Biochemist: Which surface does this nanobody cover on its target, the pyridoxamine 5'-phosphate oxidase N-terminal domain-containing protein from the Patescibacteria group?

Target: MSQDFLDFLKKREPKLCVLATSSLDNQPASAVMGYAVLDDLTVICSTDKSSRKWSNLMQNPKVALVFGWGFDELNIQYHGMATLVESGDEFKKCEETYFNFHPESLEFKGIPETGYIKIKPIWTRMSDYSSDPPLIQEESFN

Starting nanobody: DVQLQESGGGLVQAGGSLRLSCAASGSLYHFFDVGWWRQAPGKEREFVARIMIRVGTELADSVKGRFTISIDSAENTLALQMNRLKPEDTAVYYCFADEEDGYWGQGTQVTVSS

Predicted structure:
Amino acid sequence: MSQDFLDFLKKREPKLCVLATSSLDNQPASAVMGYAVLDDLTVICSTDKSSRKWSNLMQNPKVALVFGWGFDELNIQYHGMATLVESGDEFKKCEETYFNFHPESLEFKGIPETGYIKIKPIWTRMSDYSSDPPLIQEESFN
Amino acid sequence: DVQLQESGGGLVQAGGSLRLSCAASGSLYHFFDVGWWRQAPGKEREFVARIMIRVGTELADSVKGRFTISIDSAENTLALQMNRLKPEDTAVYYCFADEEDGYWGQGTQVTVSS
Repeated sequence: MSQDFLDFLKKREPKLCVLATSSLDNQPASAVMGYAVLDDLTVICSTDKSSRKWSNLMQNPKVALVFGWGFDELNIQYHGMATLVESGDEFKKCEETYFNFHPESLEFKGIPETGYIKIKPIWTRMSDYSSDPPLIQEESFN
Repeated sequence: DVQLQESGGGLVQAGGSLRLSCAASGSLYHFFDVGWWRQAPGKEREFVARIMIRVGTELADSVKGRFTISIDSAENTLALQMNRLKPEDTAVYYCFADEEDGYWGQGTQVTVSS
């Protein structure tokens, strides 16, 4: 599961997912995000720190991600915990990783007010509807 | 609220070029999606080009190779360079910016004569 999952995420174009966040009073929000993914399934998204999603994550680190939504591709549900990265060596690492996945967007490197959302998985589910019955694989993480 | 104001439209001969600009009252980099749509008389508004900030650029098939979209960070303007213009490019061109809230400009007329 993990290698097929990882290969799908690395090959998929455009490198977009849906990120769901929630405020402390349980108001959900979702948005389309650019992403990068590491071999351990850590996901990195880039956003403006003035966004609603950033404000939600400052108070509630729980997230859900969706990758793939067509019947001709894998559908992936991903529950995770976010760490907000604003400065320092971790920011530089996130930035380099992100733009390695988005090389045509290098001109956006260094924009003021940029923050990175570093997401570690708790649970994933991969669904392949190209077969009957659908192939479904789940994994939990510590 | 962000205000968007287009400029650079006008009348041009087929095969010519125009450069459209869209000035924004707030930073364009605060949005996920900035771009251009156009509307010809009697037709629906259609996608032309966009920049997904920190992700990449997309152009409609009908303008690939002819149009280029860019941001001038110093001027905080979104630009559309239109080359090898055709009469079918005649339309009102609208600047667009979106993230959590979306904004449209008032539009600028581009007319391409034979």

Structural biologist: A patch of strands, helices and loops, with the target's Phe108 and Ile111 on one side and Arg52 and Lys53 on another. Numbering is sequential along each chain, without an antibody scheme. All structures and outcomes here are computed predictions, and real binding may differ.

Biochemist: With that nanobody as the template, what does p.Gly56Asp do?

Structural biologist: Predicted affinity decreases. Gly56 in CDR2 grazes target Ser105, and the variant has no reliable pose. A charged side chain may fit poorly there.

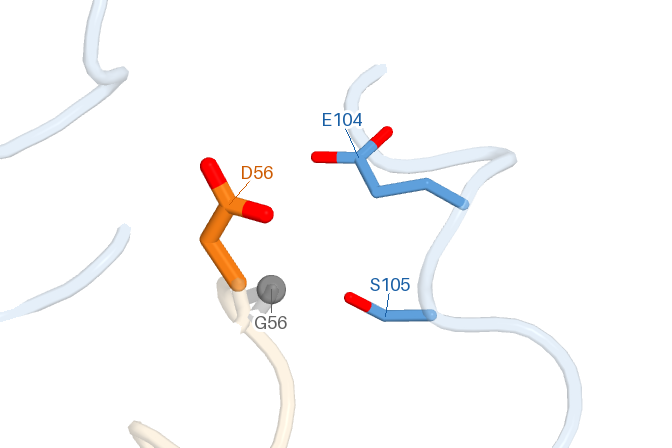
Position 56 with p.Gly56Asp near target Glu104 and Ser105, with the old residue gray, the new orange and the target blue. Each close-up shows one of several predicted models, with close polar atoms joined by dashes; some don't hold up in repeat predictions, and the text doesn't count them.

Biochemist: And p.Tyr29Ile/p.Ile53Gln?

Structural biologist: The pair is predicted to be damaging. Tyr29 in CDR1 and Ile53 in CDR2 both rest against target Phe108. The variant cannot be placed confidently, perhaps because that hydrophobic cover is disturbed.

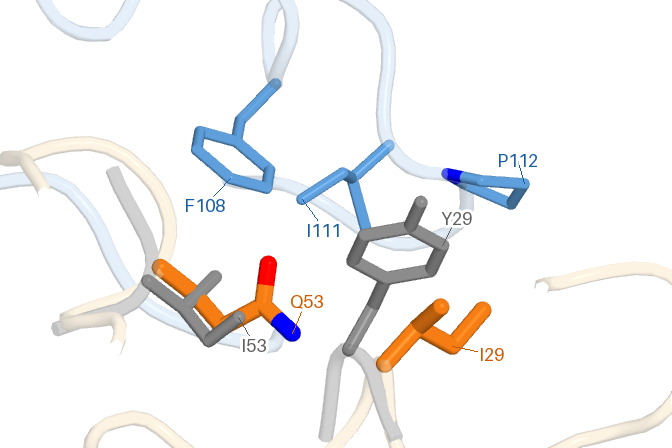
The p.Tyr29Ile/p.Ile53Gln mutations near target Phe108 and Ile111.

Biochemist: What about p.Ile53Met/p.Glu100Met?

Structural biologist: It is less likely to bind, by the model, and its pose is uncertain. Glu100 in CDR3 hydrogen-bonds to the backbone of target Arg52. Methionine lacks that carboxylate, though either mutation could be responsible.

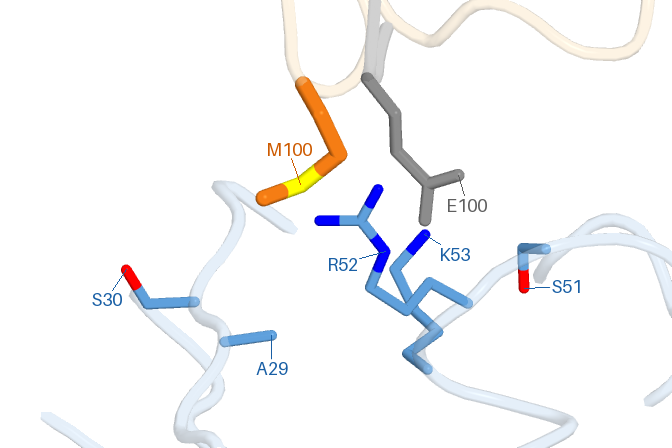
The p.Glu100Met mutation near target Ser51, Arg52 and Lys53.

Biochemist: Next door in CDR3, p.Glu99Gln?

Structural biologist: That is predicted to be tolerated, and the template stays. Glu99 forms a salt bridge with target Lys53, while neutral Gln99 makes no steady contact, so the bridge seems dispensable.

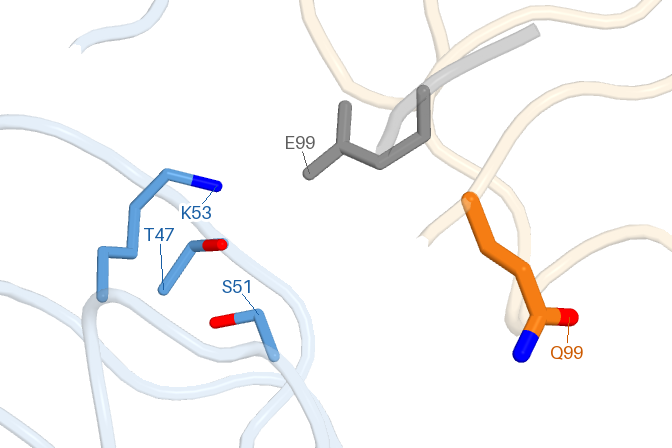
The p.Glu99Gln mutation near target Ser51 and Lys53.

Biochemist: How does p.Arg54Asn/p.Glu99Asp fare?

Structural biologist: Predicted affinity is about unchanged, so neither is kept. Arg54 in CDR2 lies against target Ser46, Phe108 and Thr114. In a shifted pose, the shorter Asn54 instead hydrogen-bonds to target Tyr98, His102 and Ser105, which may compensate. Asp99 retains the salt bridge.

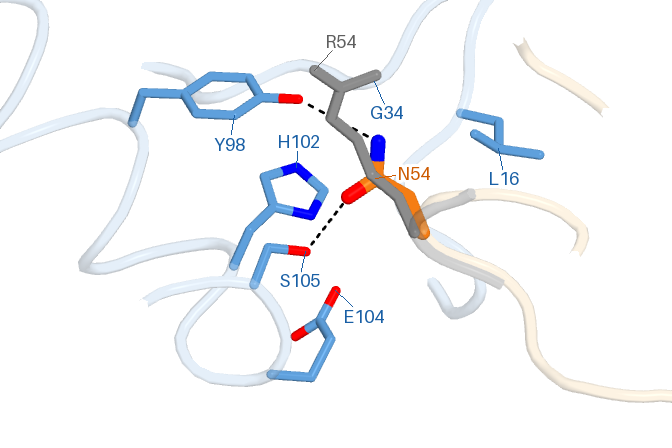
The p.Arg54Asn mutation near target Tyr98, His102 and Ser105, with the old binder laid onto the new pose.

Biochemist: And p.Tyr29His?

Structural biologist: The model finds it tolerated, without displacing the template. Histidine's ring covers target Phe108 and Ile111 as tyrosine's does.

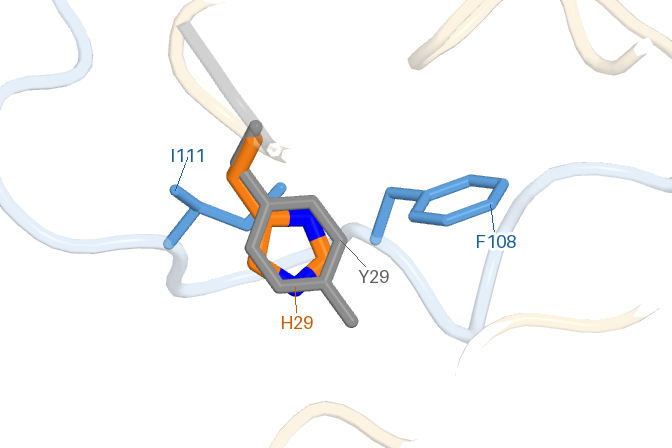
The p.Tyr29His mutation beside target Phe108 and Ile111.

Biochemist: What does p.Ile53Leu do?

Structural biologist: Predicted affinity holds level, and Ile53 stays. Leucine only brushes target Phe108, where isoleucine sits against it, so slightly looser hydrophobic contact appears acceptable.

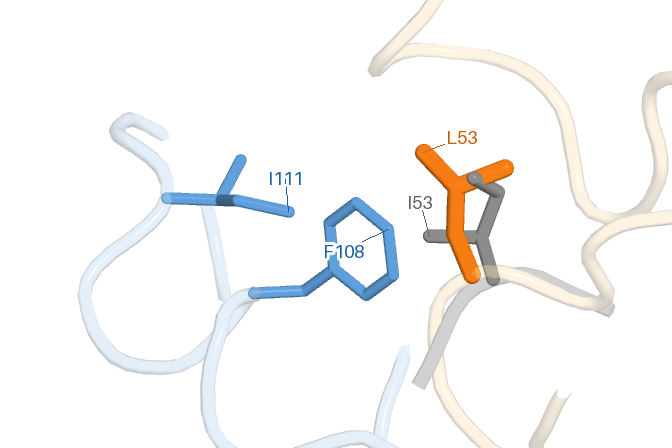
The p.Ile53Leu mutation beside target Phe108 and Ile111.

Biochemist: Further along CDR2, p.Val55Asn?

Structural biologist: Predicted affinity decreases. Val55 touches target Leu16, and its backbone hydrogen-bonds to target Ser105. With asparagine no dependable pose emerges, plausibly because a polar amide is a poor partner for leucine.

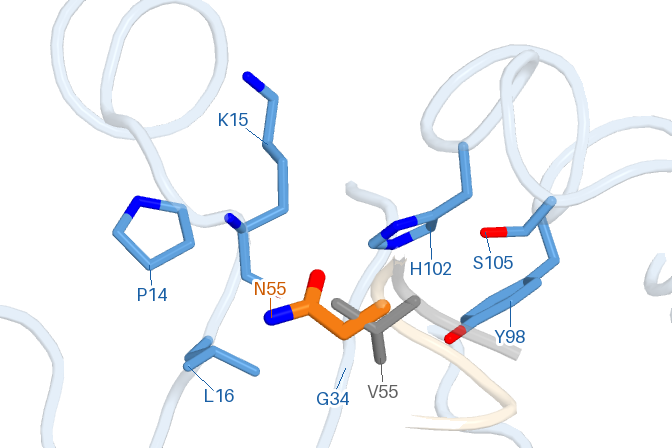
The p.Val55Asn mutation near target Leu16 and Ser105, with the variant laid onto the earlier pose.

Biochemist: Then p.Arg54Lys/p.Glu100Ser?

Structural biologist: This variant is much less likely to bind, by the model, and has no trustworthy pose. Lysine keeps the positive charge, whereas serine gives up the acid facing target Arg52, but this trial cannot separate their effects.

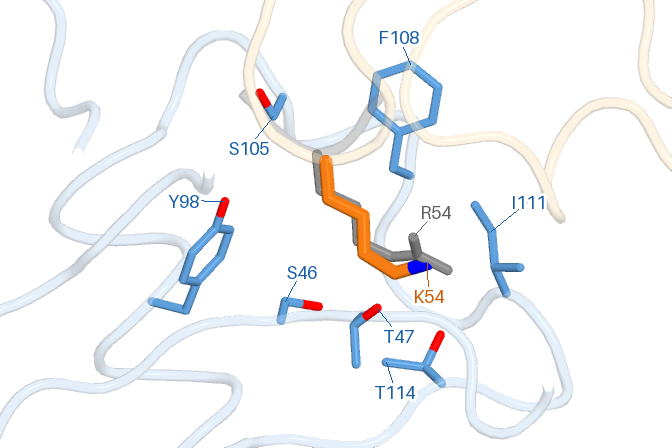
The p.Arg54Lys mutation among target Ser46, Tyr98, Phe108 and Thr114.

Biochemist: And p.Glu100Asp?

Structural biologist: Predicted affinity increases, and this becomes the template. Asp100 keeps glutamate's contacts with target Ser51 and Arg52, including the hydrogen bond to the backbone, and adds a salt bridge to Arg52. The shorter side chain probably positions the charge better.

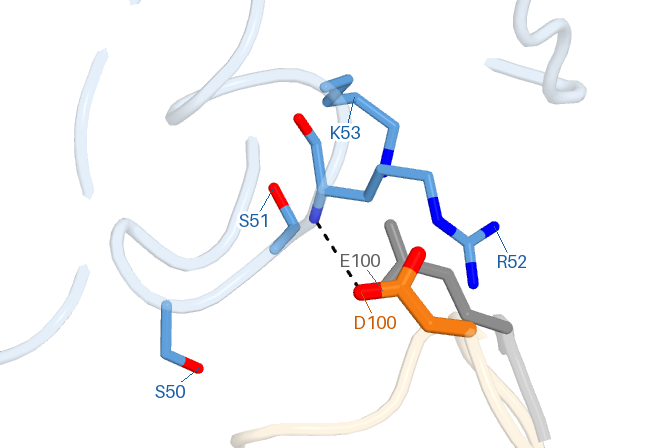
The p.Glu100Asp mutation beside target Ser51, Arg52 and Lys53.

Biochemist: From there, p.Arg54Phe/p.Asp100Glu?

Structural biologist: It is predicted to be strongly damaging. The pose changes: Phe54 lies by target Leu16, Gly34 and His102, without arginine's hydrogen bonds, and Glu100 pairs with target Lys53 instead of Arg52. Undoing the previous gain probably explains only part of the drop.

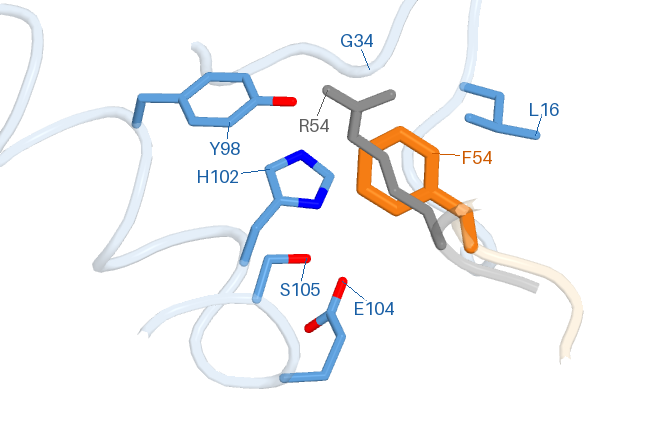
The p.Arg54Phe mutation near target Leu16, Gly34 and His102, with the old binder laid onto the new pose.

Biochemist: What about p.Arg54Asn/p.Asp100Gln?

Structural biologist: Predicted affinity decreases sharply, leaving the pose unresolved. Asn54 is tolerated in an earlier pairing, so suspicion falls on Gln100, which cannot form a salt bridge with target Arg52, or on the combination.

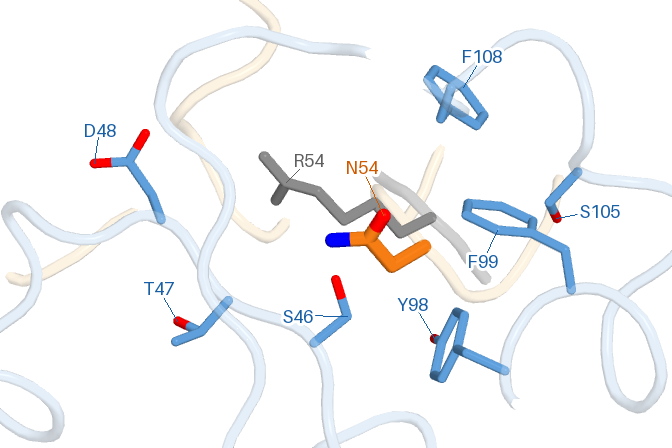
The p.Arg54Asn mutation near target Ser46, Tyr98 and Phe108, with the variant laid onto the earlier pose.

Biochemist: And p.His30Lys/p.Glu99Leu?

Structural biologist: The pair is predicted to be advantageous, and both join the template. Lys30 in CDR1 still touches target Asp48 but loses histidine's hydrogen bond to it. Leu99 trades the salt bridge with target Lys53 for contact with Ser51. These contacts don't explain the gain, and neither mutation can be credited alone.

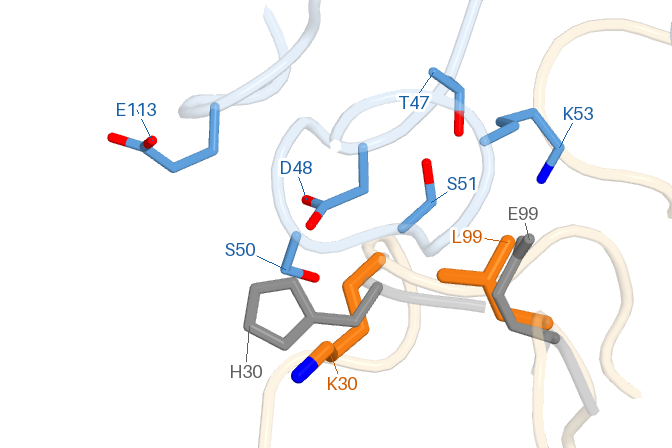
The p.His30Lys/p.Glu99Leu mutations near target Asp48, Ser51 and Lys53.

Biochemist: How about p.Phe32Leu/p.Gly56Leu?

Structural biologist: The model predicts a large decrease in affinity. Phe32 in CDR1 covers target Val32 and Met33, whereas the smaller leucine hardly reaches Val32. Leu56 meets target Pro14, while binder Val55 leaves target Leu16. Lost packing, added bulk or both may be responsible.

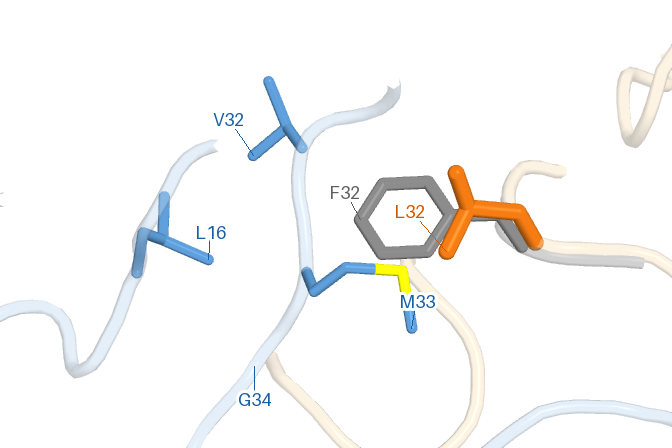
The p.Phe32Leu mutation beside target Val32 and Met33.

Biochemist: And p.Val55Phe/p.Asp100Tyr?

Structural biologist: It is far less likely to bind, by the model. Phe55 adds contacts with target Gly34 and His102, but Tyr100 loses the salt bridge. The pose shifts, pulling binder Phe32 off target Val32 and binder Ile53 off target Phe108, so the larger rings seem to cost contacts elsewhere.

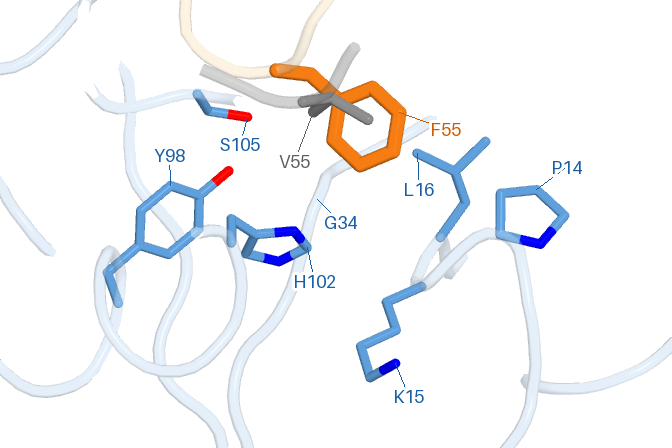
The p.Val55Phe mutation near target Leu16, Gly34 and His102.

Biochemist: What does p.Tyr29Leu/p.Arg54Lys do?

Structural biologist: Predicted affinity increases, and both are carried forward. Leu29 preserves the contacts with target Phe108 and Ile111. Lys54, like arginine, hydrogen-bonds to target Ser46 and through its backbone to Tyr98, while exchanging target Thr47 and Thr114 for Ile111. Neither mutation is isolated, but lysine's earlier poor showing now looks attributable to Ser100 or that pairing.

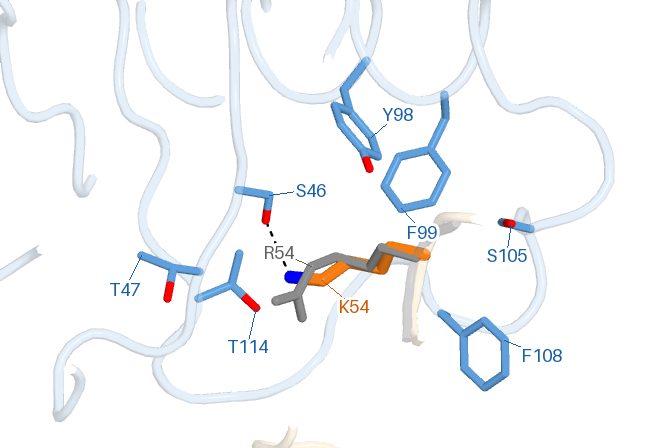
The p.Arg54Lys mutation among target Ser46, Tyr98, Phe99 and Phe108.

Biochemist: Which design is best overall?

Structural biologist: That last one, p.Tyr29Leu/p.His30Lys/p.Arg54Lys/p.Glu99Leu/p.Glu100Asp relative to the start. By the model, it is far more likely to bind than the starting nanobody, and its interface is confidently placed.

Final nanobody: DVQLQESGGGLVQAGGSLRLSCAASGSLLKFFDVGWWRQAPGKEREFVARIMIKVGTELADSVKGRFTISIDSAENTLALQMNRLKPEDTAVYYCFADLDDGYWGQGTQVTVSS

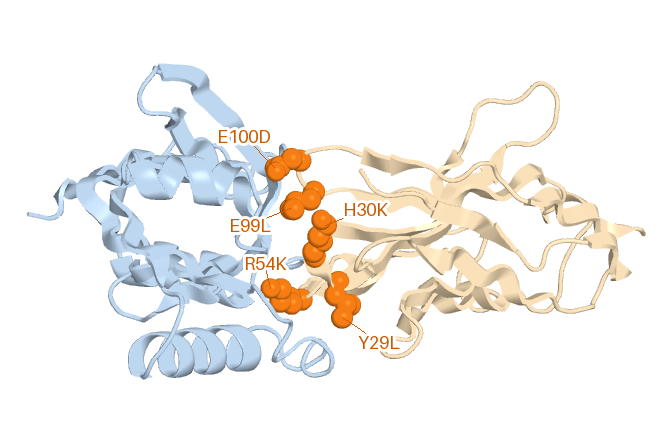
The final complex, with the target pale blue, the binder pale orange and side chains differing from the start as orange spheres.

Biochemist: So what does this target want from a binder?

Structural biologist: The predictions favor hydrophobic cover for target Phe108 from binder positions 29, 51 and 53, although histidine also serves at 29. They favor Phe32 against target Val32 and a compact, nonpolar Val55 against target Leu16. At binder position 54, lysine or arginine fits, reaching target Ser46 and lying along Phe108.

Binder position 100 prefers an acid, best aspartate, facing target Arg52, though the final model retains only the packing and the hydrogen bond to the backbone, without the salt bridge. Position 99 needs no charge, and Leu99 works together with Lys30, which touches target Asp48.

The predictions argue against asparagine at 55 and aspartate in place of Gly56. Less firmly, since these come as paired mutations, they argue against removing the acid at 100, shrinking Phe32, or placing bulky hydrophobic residues at 54 to 56.